A methionine on a loop of the target marks this binding site. Beside it lie acidic side chains, exposed backbone and the hydrophobic face of a helix. The target is an acyl carrier protein from Hyphomicrobiales, and the binder is a nanobody.

Target sequence: MLEGIEPDTLERLLDLVAKEGMVERDALKPDASFEDLGIESADMVVILMAIEEEFGVYIPVDGELAEATTVGDFLKVLSERMKEGAA

Starting nanobody: QLQLVESGGGLVQAGGSMRLSCAASGTISSYWAGWHRQAPGKQRELVAKIWGGSSKYDDSVKGRFTISRDNTKNTVYLQMNSLKVEDTAVYYCAALDISYSYREYWGQGTQVTVSS

Residues are numbered sequentially along each chain, without an antibody numbering scheme. Every structure and effect here comes from comparing computed models, and none is measured.

At the start, the binder's Leu46, Lys49 and Lys56 surround that methionine, Met22, while its Trp32, Trp51, Leu96 and Ile98 cover the target helix from Ala42 to Met49. Each design is built from the running best and compared with it.

## Design 1: position 51

With tryptophan 51 swapped to tyrosine in CDR2, predicted binding holds steady. The smaller ring still rests on target Ala42 but leaves Glu40. Elsewhere, binder Gln43 loses a hydrogen bond to target Lys19, and binder Leu96 parts from target Val45. The starting design remains the running best.

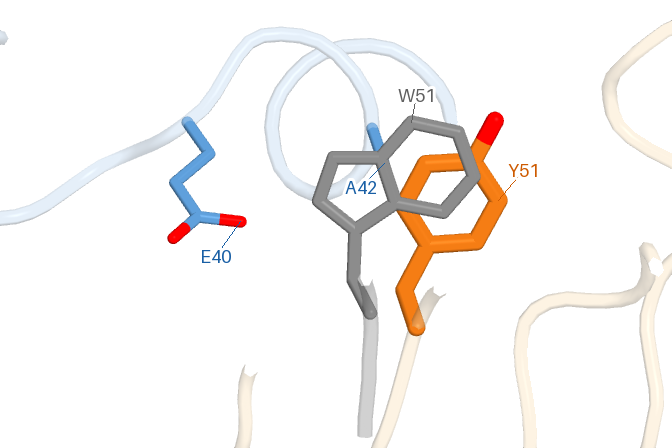
Tryptophan 51 to tyrosine beside Glu40 and Ala42, with the old side chain gray, the new one orange and target residues blue. Dashes in these pictures mark polar contacts in a single prediction; some don't hold up in repeat predictions, and the text doesn't count them.

## Design 2: position 56

The swap of lysine 56 to alanine is predicted to hurt binding. This CDR2 lysine lies against target Met22 and hydrogen bonds to the backbone of Gly21, Leu37 and Gly38. Alanine has neither the reach nor the amino group, which probably explains the loss, although its pose is uncertain.

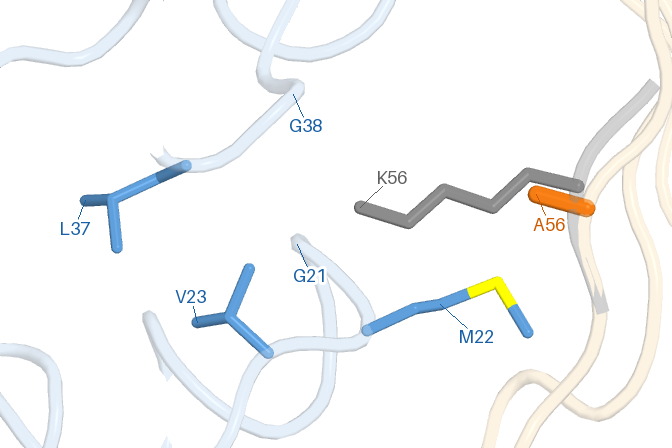
Lysine 56 to alanine near target Gly21, Met22, Leu37 and Gly38.

## Design 3: position 96

After leucine 96 is swapped to tyrosine in CDR3, modelled affinity improves. Leucine touches target Val45, Val46 and Met49, whereas tyrosine keeps only the last two, perhaps covering them better with its broad ring. Binder Trp51 also leaves target Glu40, and binder Glu104 approaches the like-charged target Glu53. Tyr96 is carried forward.

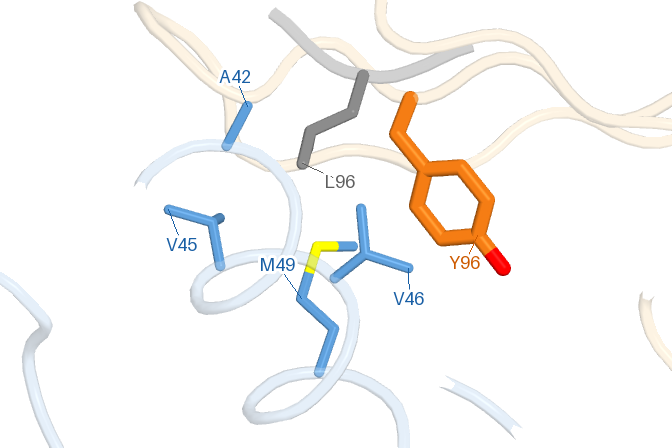
Leucine 96 to tyrosine beside target Val45, Val46 and Met49.

## Design 4: position 98

With isoleucine 98 swapped to threonine, predicted binding drops sharply. The CDR3 isoleucine sits on target Ala42 and Val45, and the variant cannot be placed reliably. Threonine is similarly branched but smaller and polar, so this patch seems to need hydrocarbon bulk.

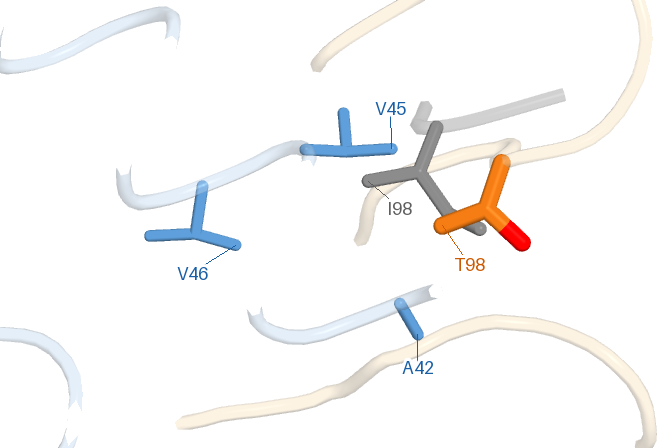
Isoleucine 98 to threonine near target Ala42, Val45 and Val46.

## Design 5: position 57

Swapping tyrosine 57 to alanine hurts computed binding. Either residue only grazes target Met22, but two neighbors suffer: binder Lys49 loses its salt bridge to target Glu40, and binder Lys56 its hydrogen bond to target Gly21. The ring may brace CDR2 so that both lysines reach their partners.

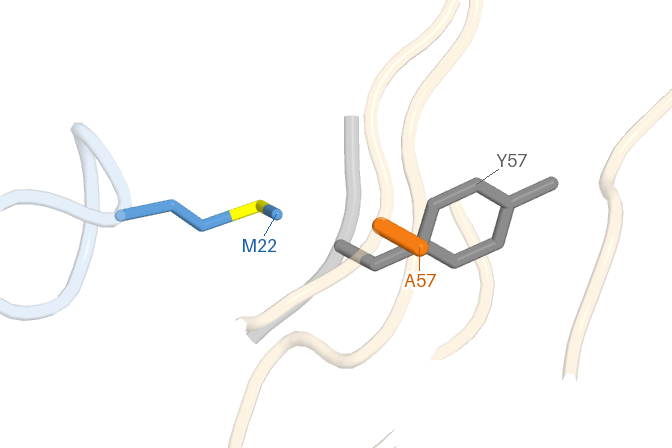
Tyrosine 57 to alanine near target Met22.

## Design 6: position 56

After lysine 56 is swapped to phenylalanine, predicted affinity is greatly reduced, and no dependable pose emerges. A ring could in principle replace the packing on target Met22, but it cannot donate hydrogen bonds to the backbone of Gly21 and Leu37. Together with the alanine result, this suggests that lysine's polar tip matters.

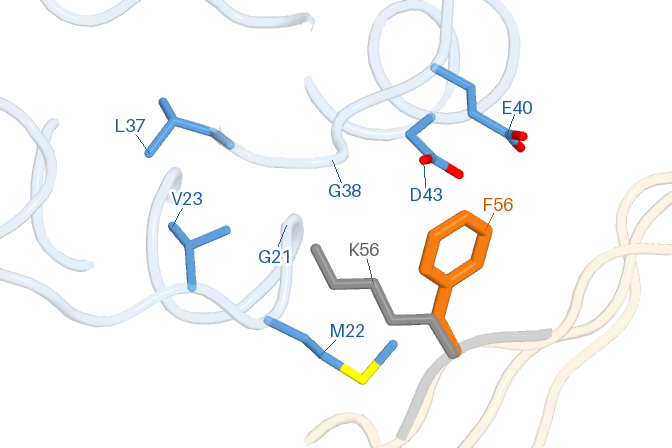
Lysine 56 to phenylalanine, laid onto the earlier pose near target Gly21, Met22 and Leu37.

## Design 7: position 101

With serine 101 swapped to threonine in CDR3, modelled binding rises. Neither residue holds a steady contact with the target. Elsewhere, binder Lys56 gains packing against target Gly38, and binder Asp58 against target Met22, so the benefit may be indirect. Thr101 joins the running best.

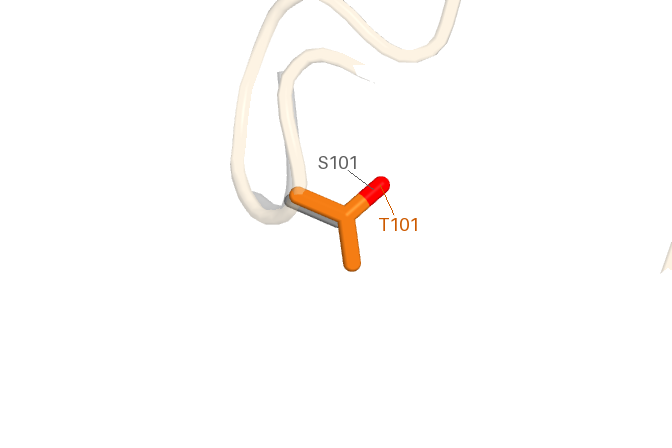
Serine 101 to threonine, with no target residue close enough to draw.

## Design 8: position 54

The swap of serine 54 to tyrosine is predicted to hurt binding severely. In the running best, this CDR2 serine hydrogen bonds to target Glu40. The variant's placement is unresolved, but tyrosine plausibly carries its hydroxyl too far out to make the same bond.

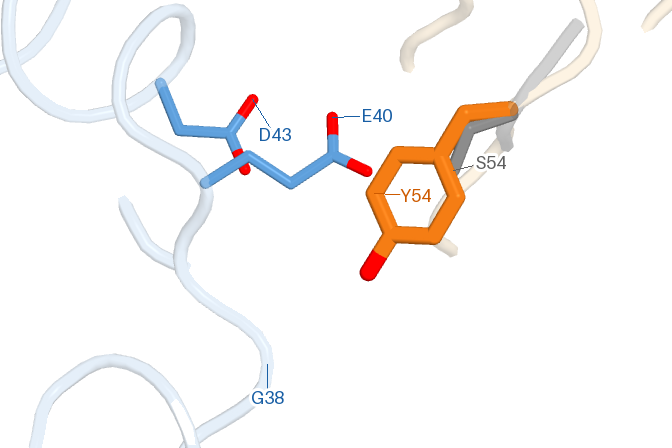
Serine 54 to tyrosine, laid onto the earlier pose near target Gly38, Glu40 and Asp43.

## Design 9: position 51

After tryptophan 51 is swapped to leucine, computed affinity falls steeply. Tryptophan rests on target Ala42, while the leucine variant finds no reliable pose. Since tyrosine is tolerated here, a flat aromatic face may matter more than hydrophobicity alone.

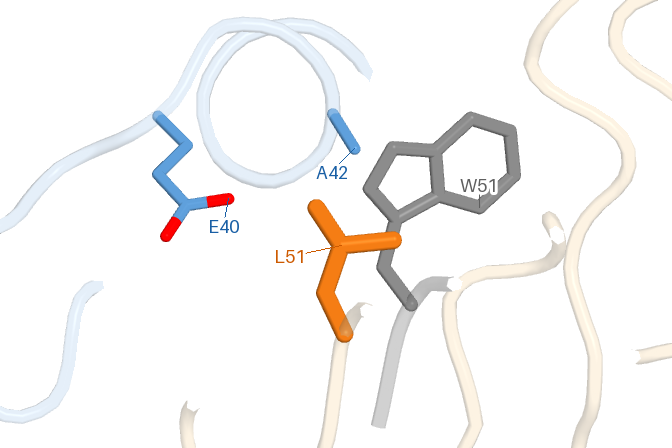
Tryptophan 51 to leucine beside target Glu40 and Ala42.

## Design 10: positions 33, 55 and 103

With three swaps, alanine 33 to isoleucine, serine 55 to threonine and arginine 103 to serine, predicted binding rises. Binder positions 33 and 55 make no steady target contact before or after, and position 103 only brushes target Met49 in either form. The contacts do not explain the gain, and no single swap can be credited. All three are carried forward.

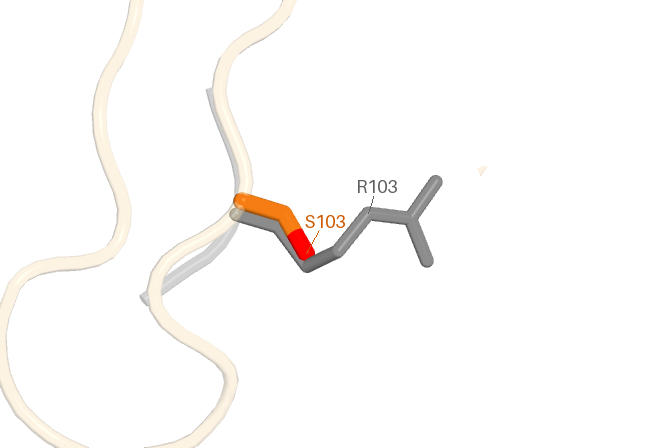
Arginine 103 to serine, with no target residue near enough to appear.

## Design 11: positions 51, 54 and 56

Swapping tryptophan 51 to phenylalanine, serine 54 to tyrosine and lysine 56 to arginine badly hurts modelled binding and leaves the pose uncertain. The original residues engage target Ala42, Glu40 and the backbone near Met22, respectively. Tyr54 is very damaging alone, so this design says little about the other two swaps.

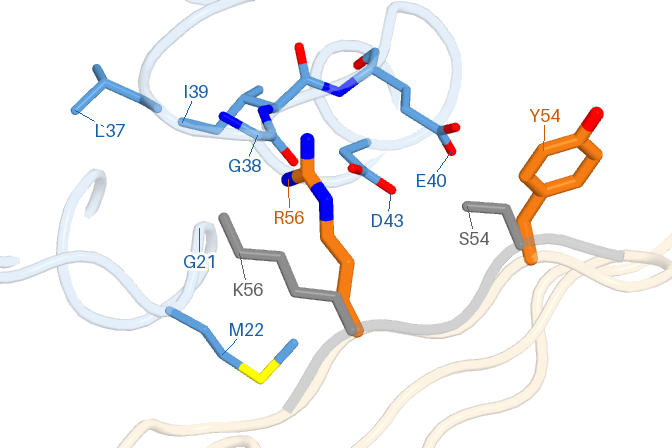
Lysine 56 to arginine and serine 54 to tyrosine, laid onto the earlier pose near target Met22, Gly38 and Glu40.

## Design 12: position 32

After tryptophan 32 is swapped to arginine in CDR1, expected affinity is much lower. Tryptophan does two jobs, covering target Ala42 and Val46 while hydrogen bonding to Asp43. Arginine might seem a good partner for that acid, yet no convincing pose results, probably because it replaces the ring's packing poorly.

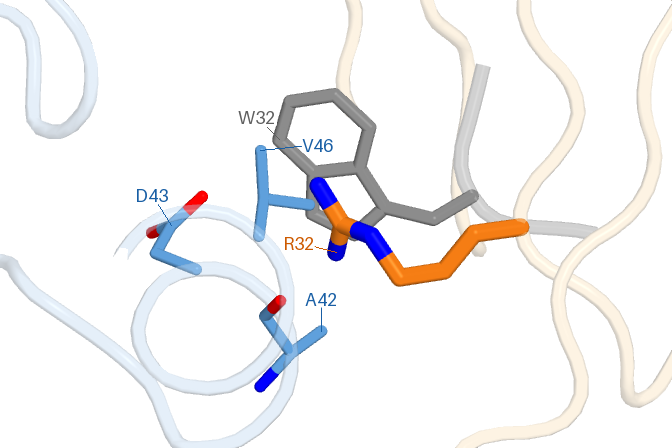
Tryptophan 32 to arginine beside target Ala42, Asp43 and Val46.

## Design 13: positions 49, 54 and 58

With lysine 49, serine 54 and aspartate 58 each swapped to methionine, predicted binding drops sharply and the complex cannot be modelled with confidence. Binder Lys49 and Asp58 both touch target Met22, as methionine might. However, methionine cannot reproduce the lysine's salt bridges to target Glu40 and Asp43, or the serine's hydrogen bond to Glu40. These polar losses are a likely cause, though their shares are unknown.

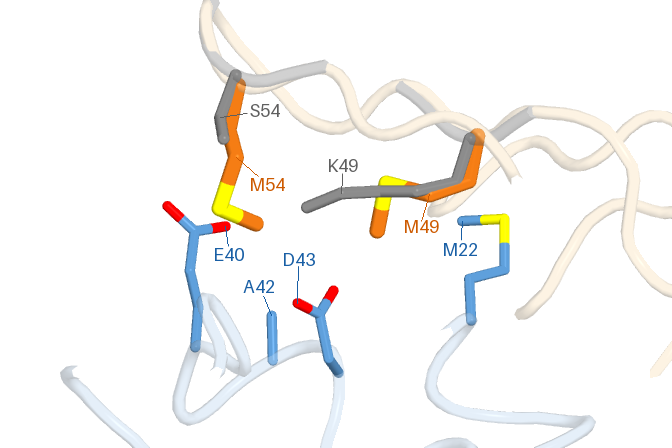
Lysine 49 and serine 54 to methionine, laid onto the earlier pose near target Met22, Glu40 and Asp43.

## Design 14: position 58

The swap of aspartate 58 to methionine is neutral for predicted binding. Both side chains lie against target Met22, so charge seems unimportant here. This points to positions 49 and 54 for the previous loss. The running best keeps Asp58.

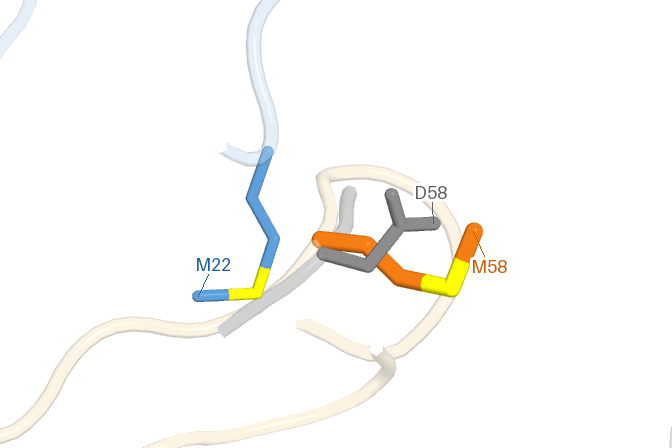
Aspartate 58 to methionine beside target Met22.

## Design 15: positions 32, 51 and 58

After swaps of tryptophan 32 to tyrosine, tryptophan 51 to methionine and aspartate 58 to methionine, modelled affinity is reduced. Binder Tyr32 preserves the packing on target Ala42 and Val46 and the hydrogen bond to Asp43. The new methionines at 51 and 58 merely skim target Ala42 and Met22, respectively, and binder Lys56 loses its packing against target Gly38. Looser CDR2 packing may be responsible, but the swaps cannot be separated.

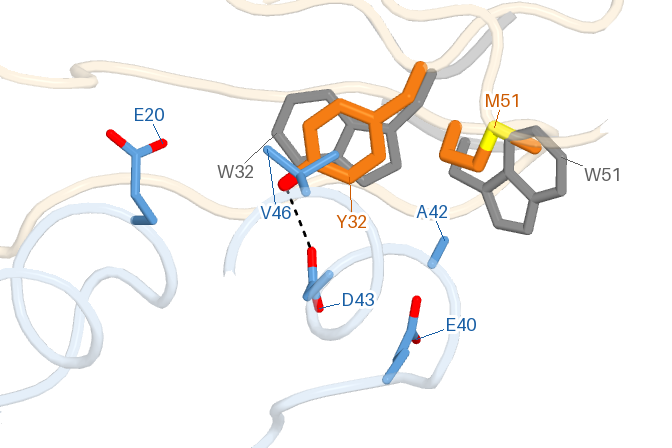
Tryptophan 32 to tyrosine and tryptophan 51 to methionine near target Ala42, Asp43 and Val46.

## Design 16: positions 51, 56 and 104

With tryptophan 51 swapped to glutamate, lysine 56 to serine and glutamate 104 to phenylalanine, computed binding drops steeply, leaving no trustworthy pose. Any relief of repulsion between position 104 and target Glu53 is probably outweighed by losing the ring on target Ala42 and the lysine's backbone bonds. The swaps also make CDR2 more negative opposite an acidic surface.

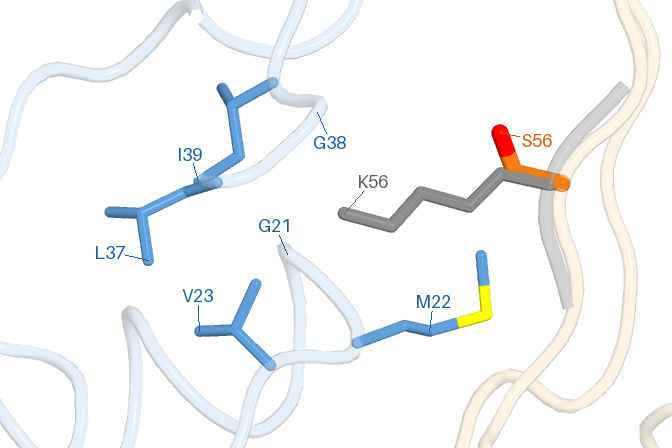
Lysine 56 to serine, laid onto the earlier pose near target Gly21, Met22, Leu37 and Gly38.

## Design 17: position 54

Swapping serine 54 to arginine is predicted to hurt binding. Arginine lies along target Glu40 and forms a salt bridge in place of serine's hydrogen bond, so the contacts alone do not explain the loss. As tyrosine also fares poorly, this position may simply favor a small residue.

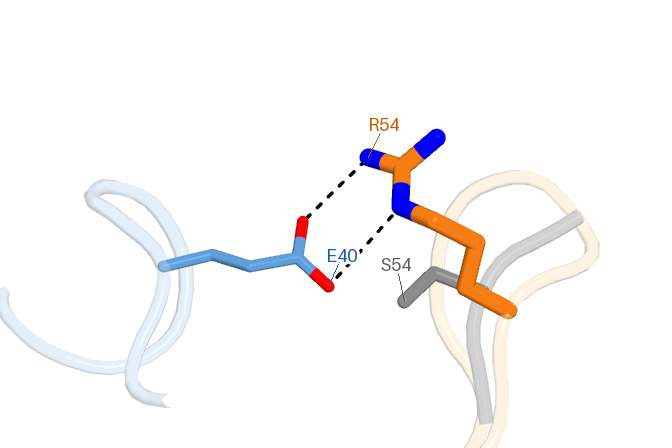
Serine 54 to arginine beside target Glu40.

## Design 18: position 102

After tyrosine 102 is swapped to glycine, predicted affinity is reduced. The tyrosine leans on target Val45, whereas glycine makes only glancing contact with Met49. Removing the ring probably uncovers hydrophobic surface and may also loosen CDR3.

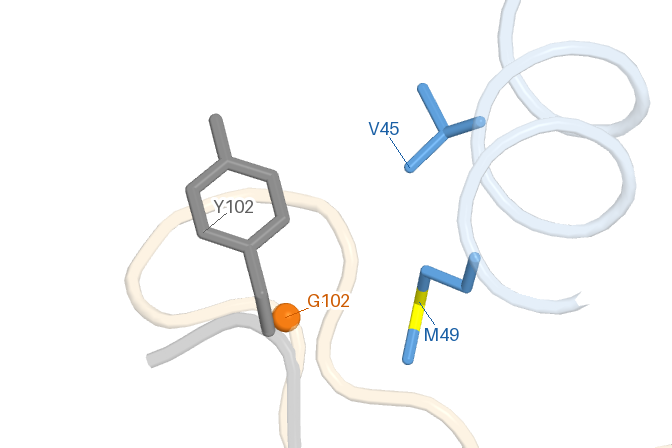
Tyrosine 102 to glycine near target Val45 and Met49.

## What the target favors

Design 10 is the best overall, with a confidently modelled interface and far better predicted binding than the start. It carries Ile33, Thr55, Tyr96, Thr101 and Ser103.

Final nanobody: QLQLVESGGGLVQAGGSMRLSCAASGTISSYWIGWHRQAPGKQRELVAKIWGGSTKYDDSVKGRFTISRDNTKNTVYLQMNSLKVEDTAVYYCAAYDISYTYSEYWGQGTQVTVSS

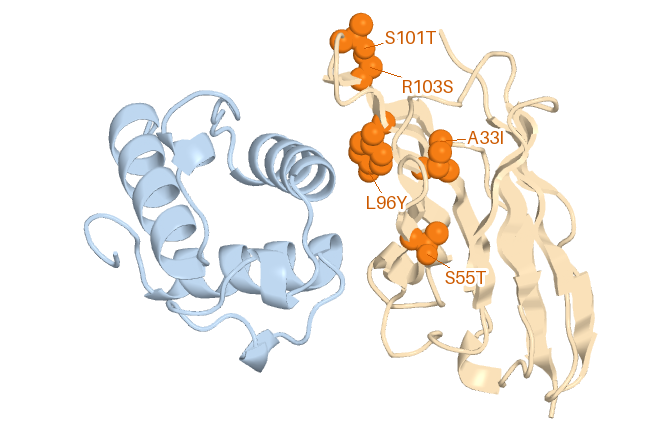
The final complex, with the target pale blue, the binder pale orange and side chains that differ from the start as orange spheres.

Over the target helix, the predictions favor aromatic and hydrophobic binder residues: Trp32 on Ala42 and Val46 with a hydrogen bond to Asp43, tryptophan or tyrosine at 51 on Ala42, Tyr96 on Val46 and Met49, and Ile98 and Tyr102 on Val45.

Around target Met22, they favor precisely placed polar groups. Binder Lys56 bonds to the target's loop backbone, binder Lys49 pairs with target Glu40 and Asp43, and a small serine at 54 also reaches Glu40. Binder Tyr57 appears to support this arrangement, while position 58 accepts aspartate or methionine.

The predictions argue against bulk at binder position 54, even with a complementary charge, against a small polar residue at 98, and against removing the lysine at 56 or the rings at 32, 51, 57 and 102.